Tuning a minibinder against potassium voltage-gated channel subfamily H member 3

The target was arachnid potassium voltage-gated channel subfamily H member 3, possibly a single domain of it.

Target sequence: MDAAIFIRVVPRHDSNFVLGNAQVPHLYPIVYCSDGFCDLTGFPRAQIMQKGSACTFLYGPETKEEHKQEIERALEKKMEHKLEVLLYKKGATAPFWCLLDIVPIKNEKHENVLFLVSTKDITKSKTDEMEMDDDGEDNGS

Starting binder: MSFEELIEEIVKLMKKYGADEKQLEEVVKLAKNPEKEGQAEFSLFMIARNQLSKEQIKELIELVKEKAGEESEIGKNLITLFKAALRAKSQ

Predicted complex (target, then binder):
């Protein structure tokens, strides 16, 4: 794996991630959880380590069904996938925009052994973008 | 031993192994900010997976055991992280 791939999977901002066991179908159980993922989501590490790497425990009322299906498909098809999805921190009544990045990791035999699932709260960026892009005519952007 | 101090020891050994020093310097910078420790951990995982041999990763695990111990929270976390990198190592 060369330097270009490293740049692609290195988080550009505040990176928070889990690693899942890709060889346990359907659940893909989390085998590592960064401190940042715990802080972002508000879940204790002990609870996160009992979950699957699809992170369905972050779903809520405004999480779109099509995005849940995209996540499921990426894991089932062992595909690298990135999406913006509304998710919920522990105890939250309002969602946050999450940039979710799913990366299959293969061993030397080309078997998919882990999923890297990284998260970033992009709510501020989405809010700023929406305010700037609503009618574009105000400032010619 | 603090997270930053342990990271500096890990980076020192990775430099000896010839890992990309610019990336390792960024890891040290990230480790100084408690809010960015996850980025430092992720970068270490990817550097280990992509640039180190299986034997070198095993030596990193032993370094973490020696410096932080298997019983400390920081030690346990980094041992687990490098074991995941070892599992994912292609070479």
């Amino acid at each position: 794996m060369d330097a270009a791939i490293f740049i692609r999977v290195v988080p550009r901002h505040d990176s928070n991630f889990v690693l899942g066991n890709a060889q346990v179908p359907h659940l893909y159980p989390i085998v590592y959880c960064s401190d940042g993922f715990c802080d972002l989501t508000g879940f204790p590490r002990a609870q996160i380590m009992q979950k699957g790497s699809a992170c369905t425990f972050l779903y809520g009322p405004e999480t779109k069904e099509e995005h849940k299906q995209e996540i499921e498909r990426a894991l089932e098809k062992k595909m690298e996938h990135k999406l913006e999805v509304l998710l919920y921190k522990k105890g939250a009544t309002a969602p946050f925009w999450c940039l979710l990045d799913i990366v299959p990791i293969k061993n030397e035999k080309h078997e998919n052994v882990l999923f890297l699932v990284s998260t970033k709260d992009i709510t501020k960026s989405k809010t700023d973008e929406m305010e700037m892009d609503d009618d574009g005519e105000d400032n010619g952007s | 031993m603090s997270f930053e101090e342990l990271i500096e020891e890990i980076v020192k050994l990775m430099k000896k192994y010839g890992a990309d020093e610019k990336q390792l310097e960024e890891v040290v910078k990230l480790a100084k900010n408690p809010e960015k420790e996850g980025q430092a951990e992720f970068s270490l995982f990817m550097i280990a997976r992509n640039q180190l041999s299986k034997e070198q990763i095993k030596e990193l695990i032993e370094l973490v055991k020696e410096k932080a111990g298997e019983e400390s929270e920081i030690g346990k976390n980094l041992i687990t992280l490098f074991k995941a990198a070892l599992r994912a190592k292609s070479q």

All structures and binding outcomes here were computed predictions, not laboratory measurements.

The first mutant, K36D, was predicted to be harmless. This binder loop lysine had no lasting contact with the target, so reversing its charge presumably had little to disrupt, though the mutant could not be placed reliably. The starting design remained the template, the best design so far.

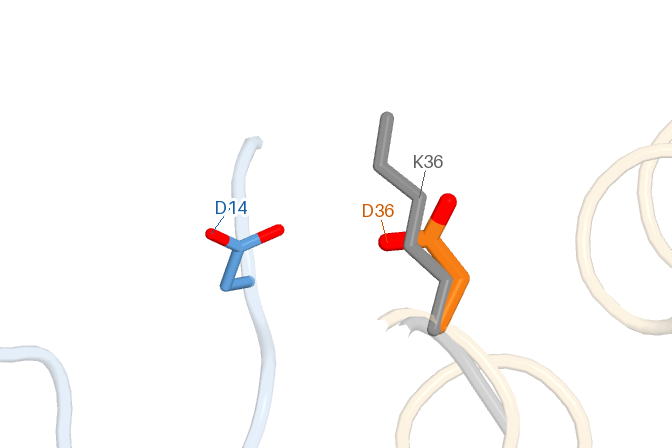
K36D near target D14, overlaid on the earlier pose, with the old side chain gray, the new one orange and target residues blue. In every panel, a dashed line is a polar contact in that particular model; the text follows the consensus of the predictions, so the two can differ.

Swapping F45G, K54Y and R87T together lowered predicted affinity. Binder F45, in helix 3, had rested against target L19, I105 and L114, while R87 only grazed the target and K54 had no stable contact. Losing the ring from that hydrophobic patch was a likely cost, but the swaps were not separated and the mutant's pose was uncertain.

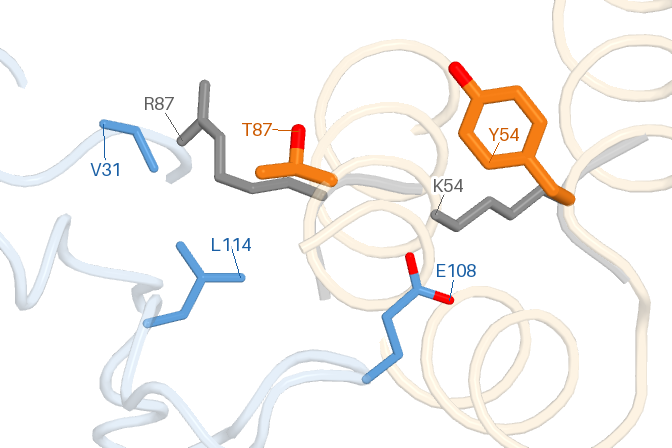
R87T and K54Y overlaid on the earlier pose, with target V31, E108 and L114.

G38W was predicted to destabilize the complex. The helix 3 glycine lay just within reach of target S15 and F17. No dependable pose emerged, but tryptophan plausibly needed more room than this close approach allowed.

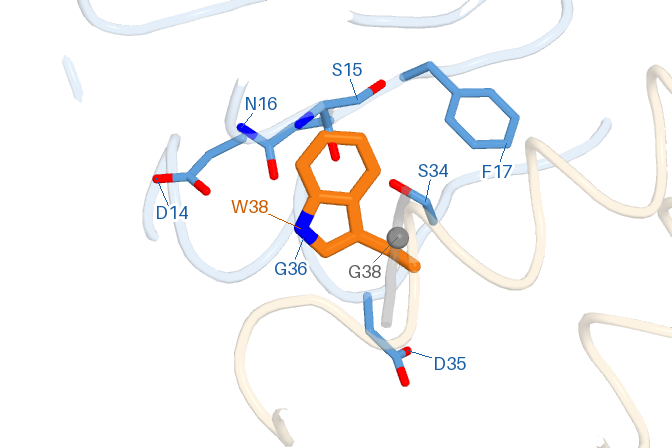
G38W overlaid on the earlier pose, with target D14 to F17 and S34 to G36.

With L81I, predicted affinity was lower. The leucine, in binder helix 5, had leaned on target Y32. Isoleucine branches nearer the backbone and may have fitted that ring less well, although the mutant's placement was unreliable.

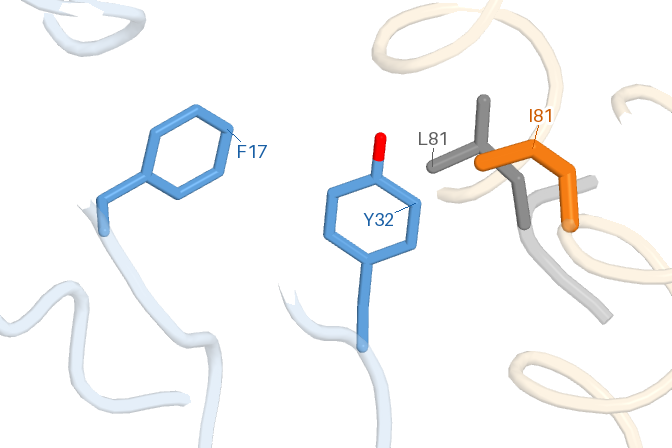
L81I with target F17 and Y32.

The combination of S43G, F45A and A88R was predicted to be harmful. It again removed the binder's F45 ring, and it put a long, charged side chain where A88 had skirted target N107, V113 and L114. S43 had no regular partner, but glycine can weaken a helix. With the pose unresolved, any of the three could have been responsible.

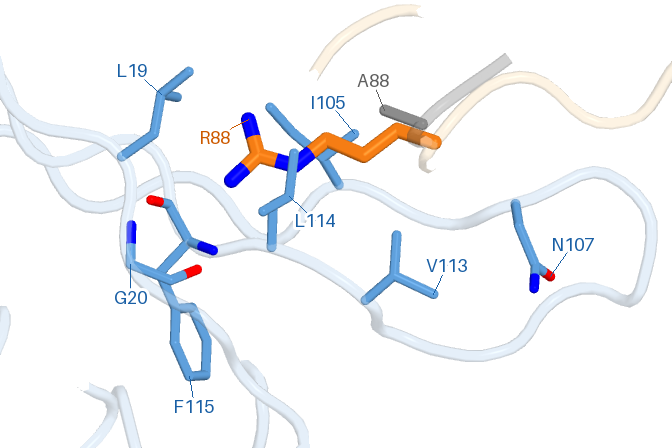
A88R overlaid on the earlier pose, with target residues including N107, V113 and L114.

Pairing M46P with N50L was predicted to destabilize the complex. Binder M46 had lain against target F6, and N50 had brushed target M1 and F6. The new pose was doubtful, but proline lacks the backbone NH that a helix needs, so distortion of helix 3 was a reasonable suspicion.

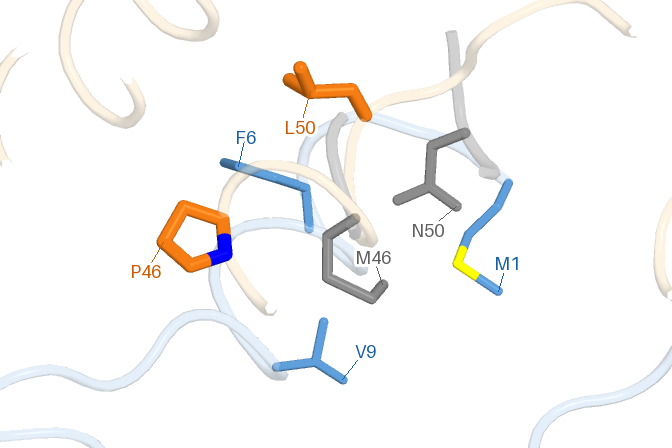
M46P and N50L overlaid on the earlier pose, with target M1, F6 and V9.

S43E with R49H gave lower predicted affinity. Binder R49 had stretched along target I105 to hydrogen-bond with the backbone of K106. Histidine may have been too short for that, but the pose was uncertain and the new charge at binder position 43 could also have mattered.

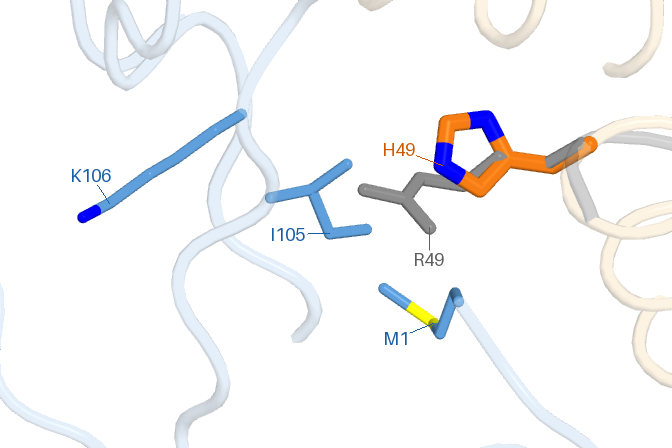
R49H overlaid on the earlier pose, with target M1, I105 and K106.

R49E plus A88K was predicted to be harmful. A glutamate side chain could not donate the arginine's hydrogen bond, and lysine brought bulk and charge close to target V113 and L114. Either might have hurt, and no trustworthy pose was available to decide.

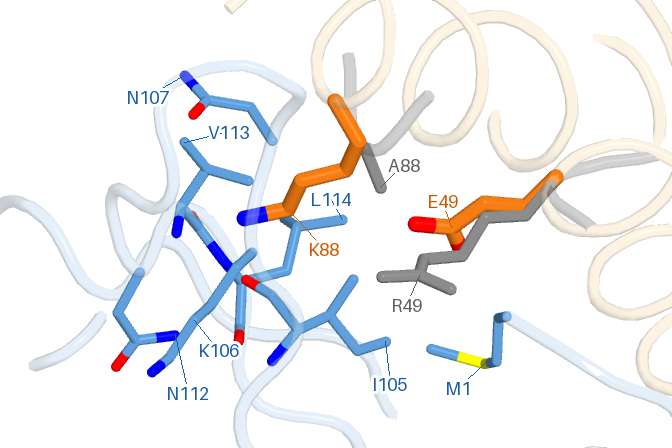
A88K and R49E overlaid on the earlier pose, with target residues including I105, K106, V113 and L114.

A84V was predicted to stabilize the complex. The helix 5 alanine had hardly reached target L19 and L114, whereas valine sat firmly against V31 and L114, probably filling spare hydrophobic space with its two extra methyl groups. Elsewhere, binder S43 gained contact with target F6, binder E37 no longer sat near the like charge of target D35, and binder F45 lost touch with target I105. This mutant became the template.

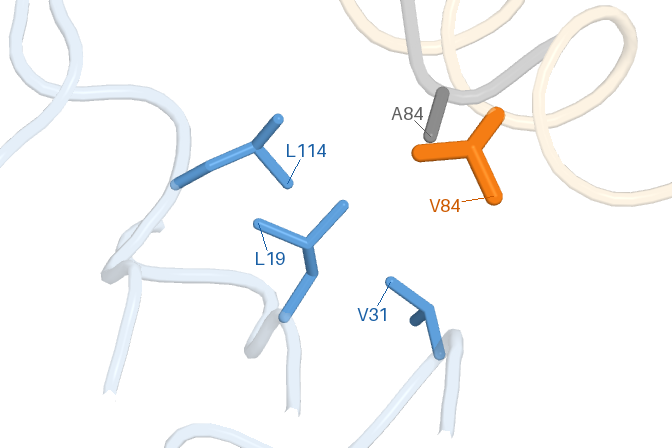
A84V with target L19, V31 and L114.

With E35K and R49F, predicted affinity was much higher. Binder F49 gave up the backbone hydrogen bond but spread across target I105, K106, N107 and V113, and binder F42 picked up target H13. Loop position 35 only brushed target S15 before and after. The broader contact at 49 offered one explanation, though the charge reversal might also have suited this acidic target. Both swaps entered the template.

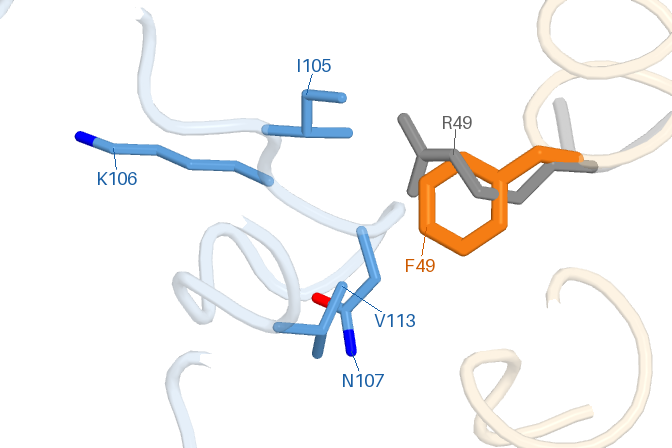
R49F with target I105, K106, N107 and V113.

Adding L30M, F42L and F49K was predicted to be helpful. In helix 3, F42 had contacted target V9, H13, F17 and L116, while the smaller leucine settled against V10, F17 and L116. Binder K49 lay along target I105 and restored the hydrogen bond to the K106 backbone. Position 30, in helix 2, stayed at the fringe of target V10.

Binder K35 and E41 also gained hydrogen bonds to target S15 and Y32, respectively. Binder M46 traded target I105 for I5, and binder A88 lost target L114. This suggested a modest resettling of the interface, for which no single swap could be credited. All three were carried into the template.

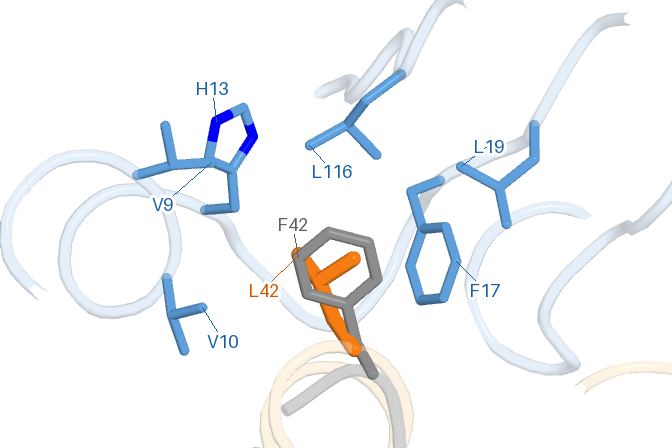
F42L with target V9, V10, H13, F17, L19 and L116.

K36R left predicted affinity about the same. Both side chains were positive and only skimmed target S15, so the interface hardly changed. The template kept its lysine.

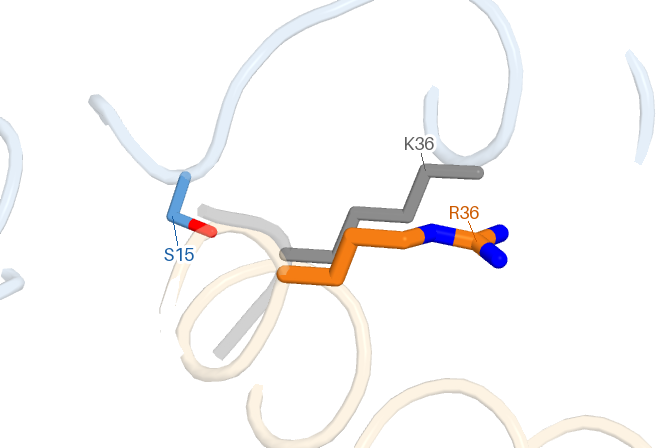
K36R with target S15.

Together, Q39R, I47M and E73K were predicted to be harmless. Binder Q39 had hydrogen-bonded to the backbone of target H13 and touched H13 and D14. Arginine bonded instead to the P11 and R12 backbone while still touching D14. Binder position 47 kept its contact with target F6, and K73, in helix 5, replaced a like-charge pairing with a salt bridge to target D35. These contacts brought no net gain, and the template stood.

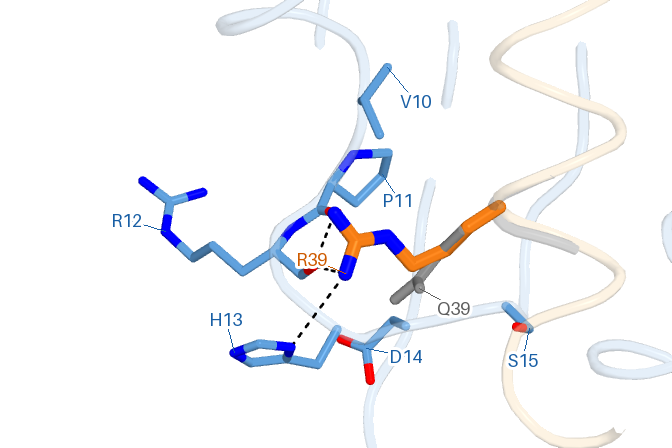
Q39R with target V10 to S15.

E41M combined with L81F was predicted to be very harmful. Both swaps altered binder partners of target Y32: E41 had hydrogen-bonded to it and L81 had rested on it. Methionine could not replace that bond, and phenylalanine may have crowded the tyrosine, but the mutant had no reliable pose to confirm either idea.

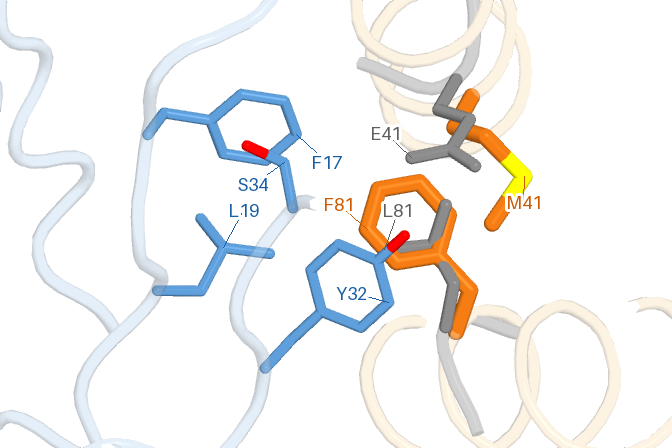
L81F and E41M with target F17, L19, Y32 and S34.

K36Y sharply lowered predicted affinity. Like lysine, the tyrosine made only glancing contact with target S15, so the contacts did not explain the drop. Lost positive charge alone seemed an unlikely cause, since aspartate had been tolerated in the starting design.

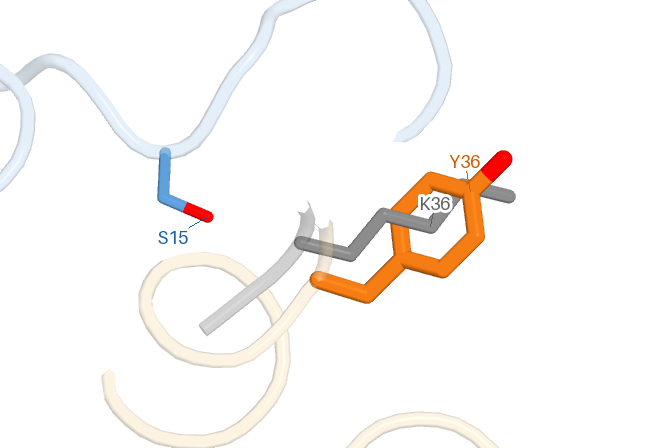
K36Y with target S15.

G38A with N77G was predicted to destabilize the complex greatly. Binder G38 had formed a backbone hydrogen bond to target S15, whereas alanine simply pressed against that residue. In helix 5, N77 had hydrogen-bonded to target D35, while glycine only grazed target Y32. Binder E73 no longer sat near D35, but any relief was apparently outweighed by the two lost bonds, whose separate costs were unknown.

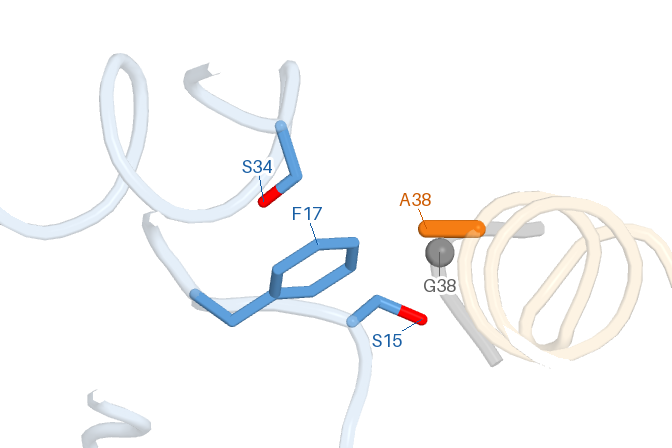
G38A with target S15, F17 and S34.

L42I and E73K together made little difference to predicted affinity. Isoleucine kept the leucine's contacts with target V10, F17 and L116 and added L19, suggesting that either aliphatic shape fitted. Binder K73 again formed a salt bridge with target D35, again without an overall benefit. Neither swap was kept.

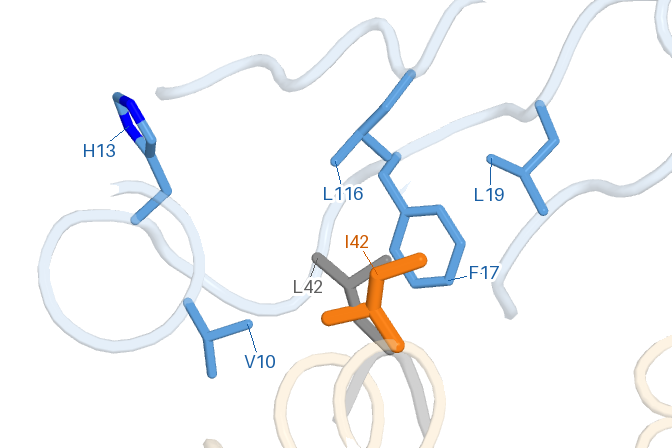
L42I with target V10, H13, F17, L19 and L116.

For K35Q with N50M, predicted affinity was lower. Binder position 35 retained its hydrogen bond to target S15, which ran through the backbone, but lost its positive charge. Binder N50 had touched target M1, whereas methionine found no consistent partner. Either loss could have contributed.

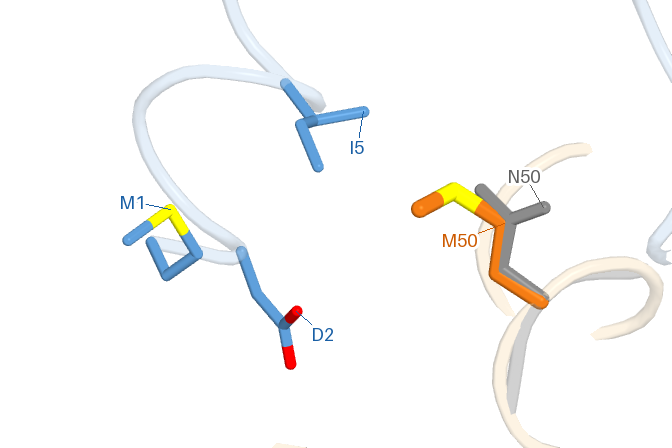
N50M with target M1, D2 and I5.

Q23N together with L42W was predicted to be strongly harmful. Binder Q23, in helix 2, had reached target F6, and the shorter asparagine may have fallen short. Tryptophan may also have overfilled the site formed by target V10, F17 and L116, which had accepted phenylalanine, leucine and isoleucine. The pose was too uncertain to tell.

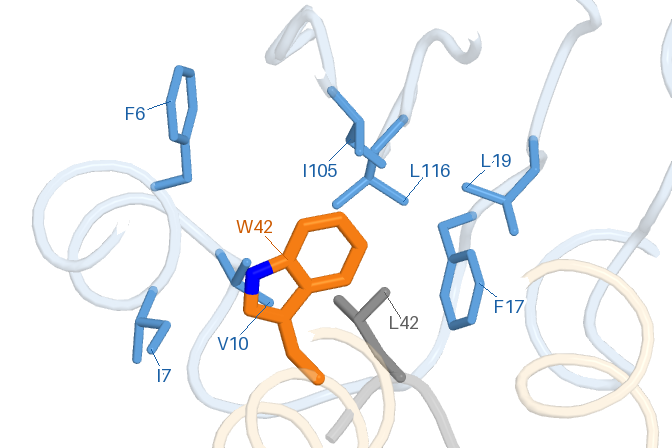
L42W with target residues including F6, V10, F17 and L116.

The best design overall was the template carrying L30M, E35K, F42L, R49K and A84V. Its predicted affinity was much higher than that of the starting binder, and its interface was modelled with confidence.

Final binder: MSFEELIEEIVKLMKKYGADEKQLEEVVKMAKNPKKEGQAELSLFMIAKNQLSKEQIKELIELVKEKAGEESEIGKNLITLFKVALRAKSQ

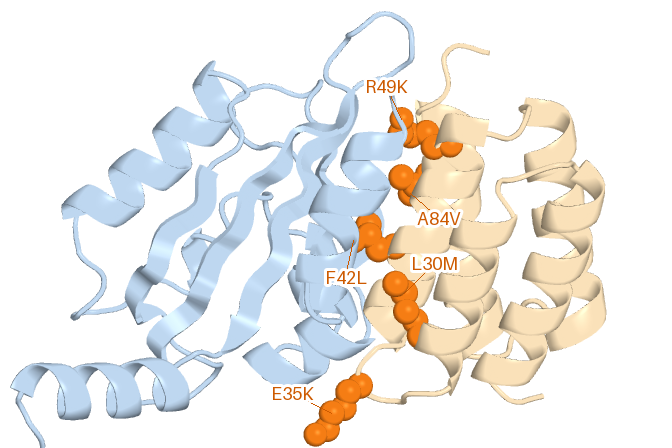
The final complex, with the target pale blue, the binder pale orange and side chains that differ from the start as orange spheres.

For this target, the predictions favored well-fitted hydrophobic side chains on binder helices 3 and 5. That meant leucine or isoleucine at 42 against target V10, F17 and L116, phenylalanine at 45 against L19 and L114, and leucine at 81 against Y32. Valine at 84, against target V31 and L114, was the only gain traced to a single swap. Binder Q23, S43, M46, I47 and N50 covered the target's N-terminal M1, I5 and F6.

Around that core, the favored design kept hydrogen bonds from binder K35 and G38 to target S15, E41 to Y32, and N77 to D35, with binder K89 and S90 engaging target E108. Position 49 appeared to need a side chain that could cover target I105, either lysine reaching the K106 backbone or phenylalanine lying across the surface. A salt bridge from binder position 73 brought no evident advantage.

The predictions argued against tyrosine at binder position 36, tryptophan at 38 and isoleucine at 81, each tested alone. Less certainly, because these came in combinations, they disfavored shrinking F45, proline at 46, tryptophan at 42, histidine or glutamate at 49, long positive side chains at 88, and giving up the hydrogen bonds at 38, 41 and 77.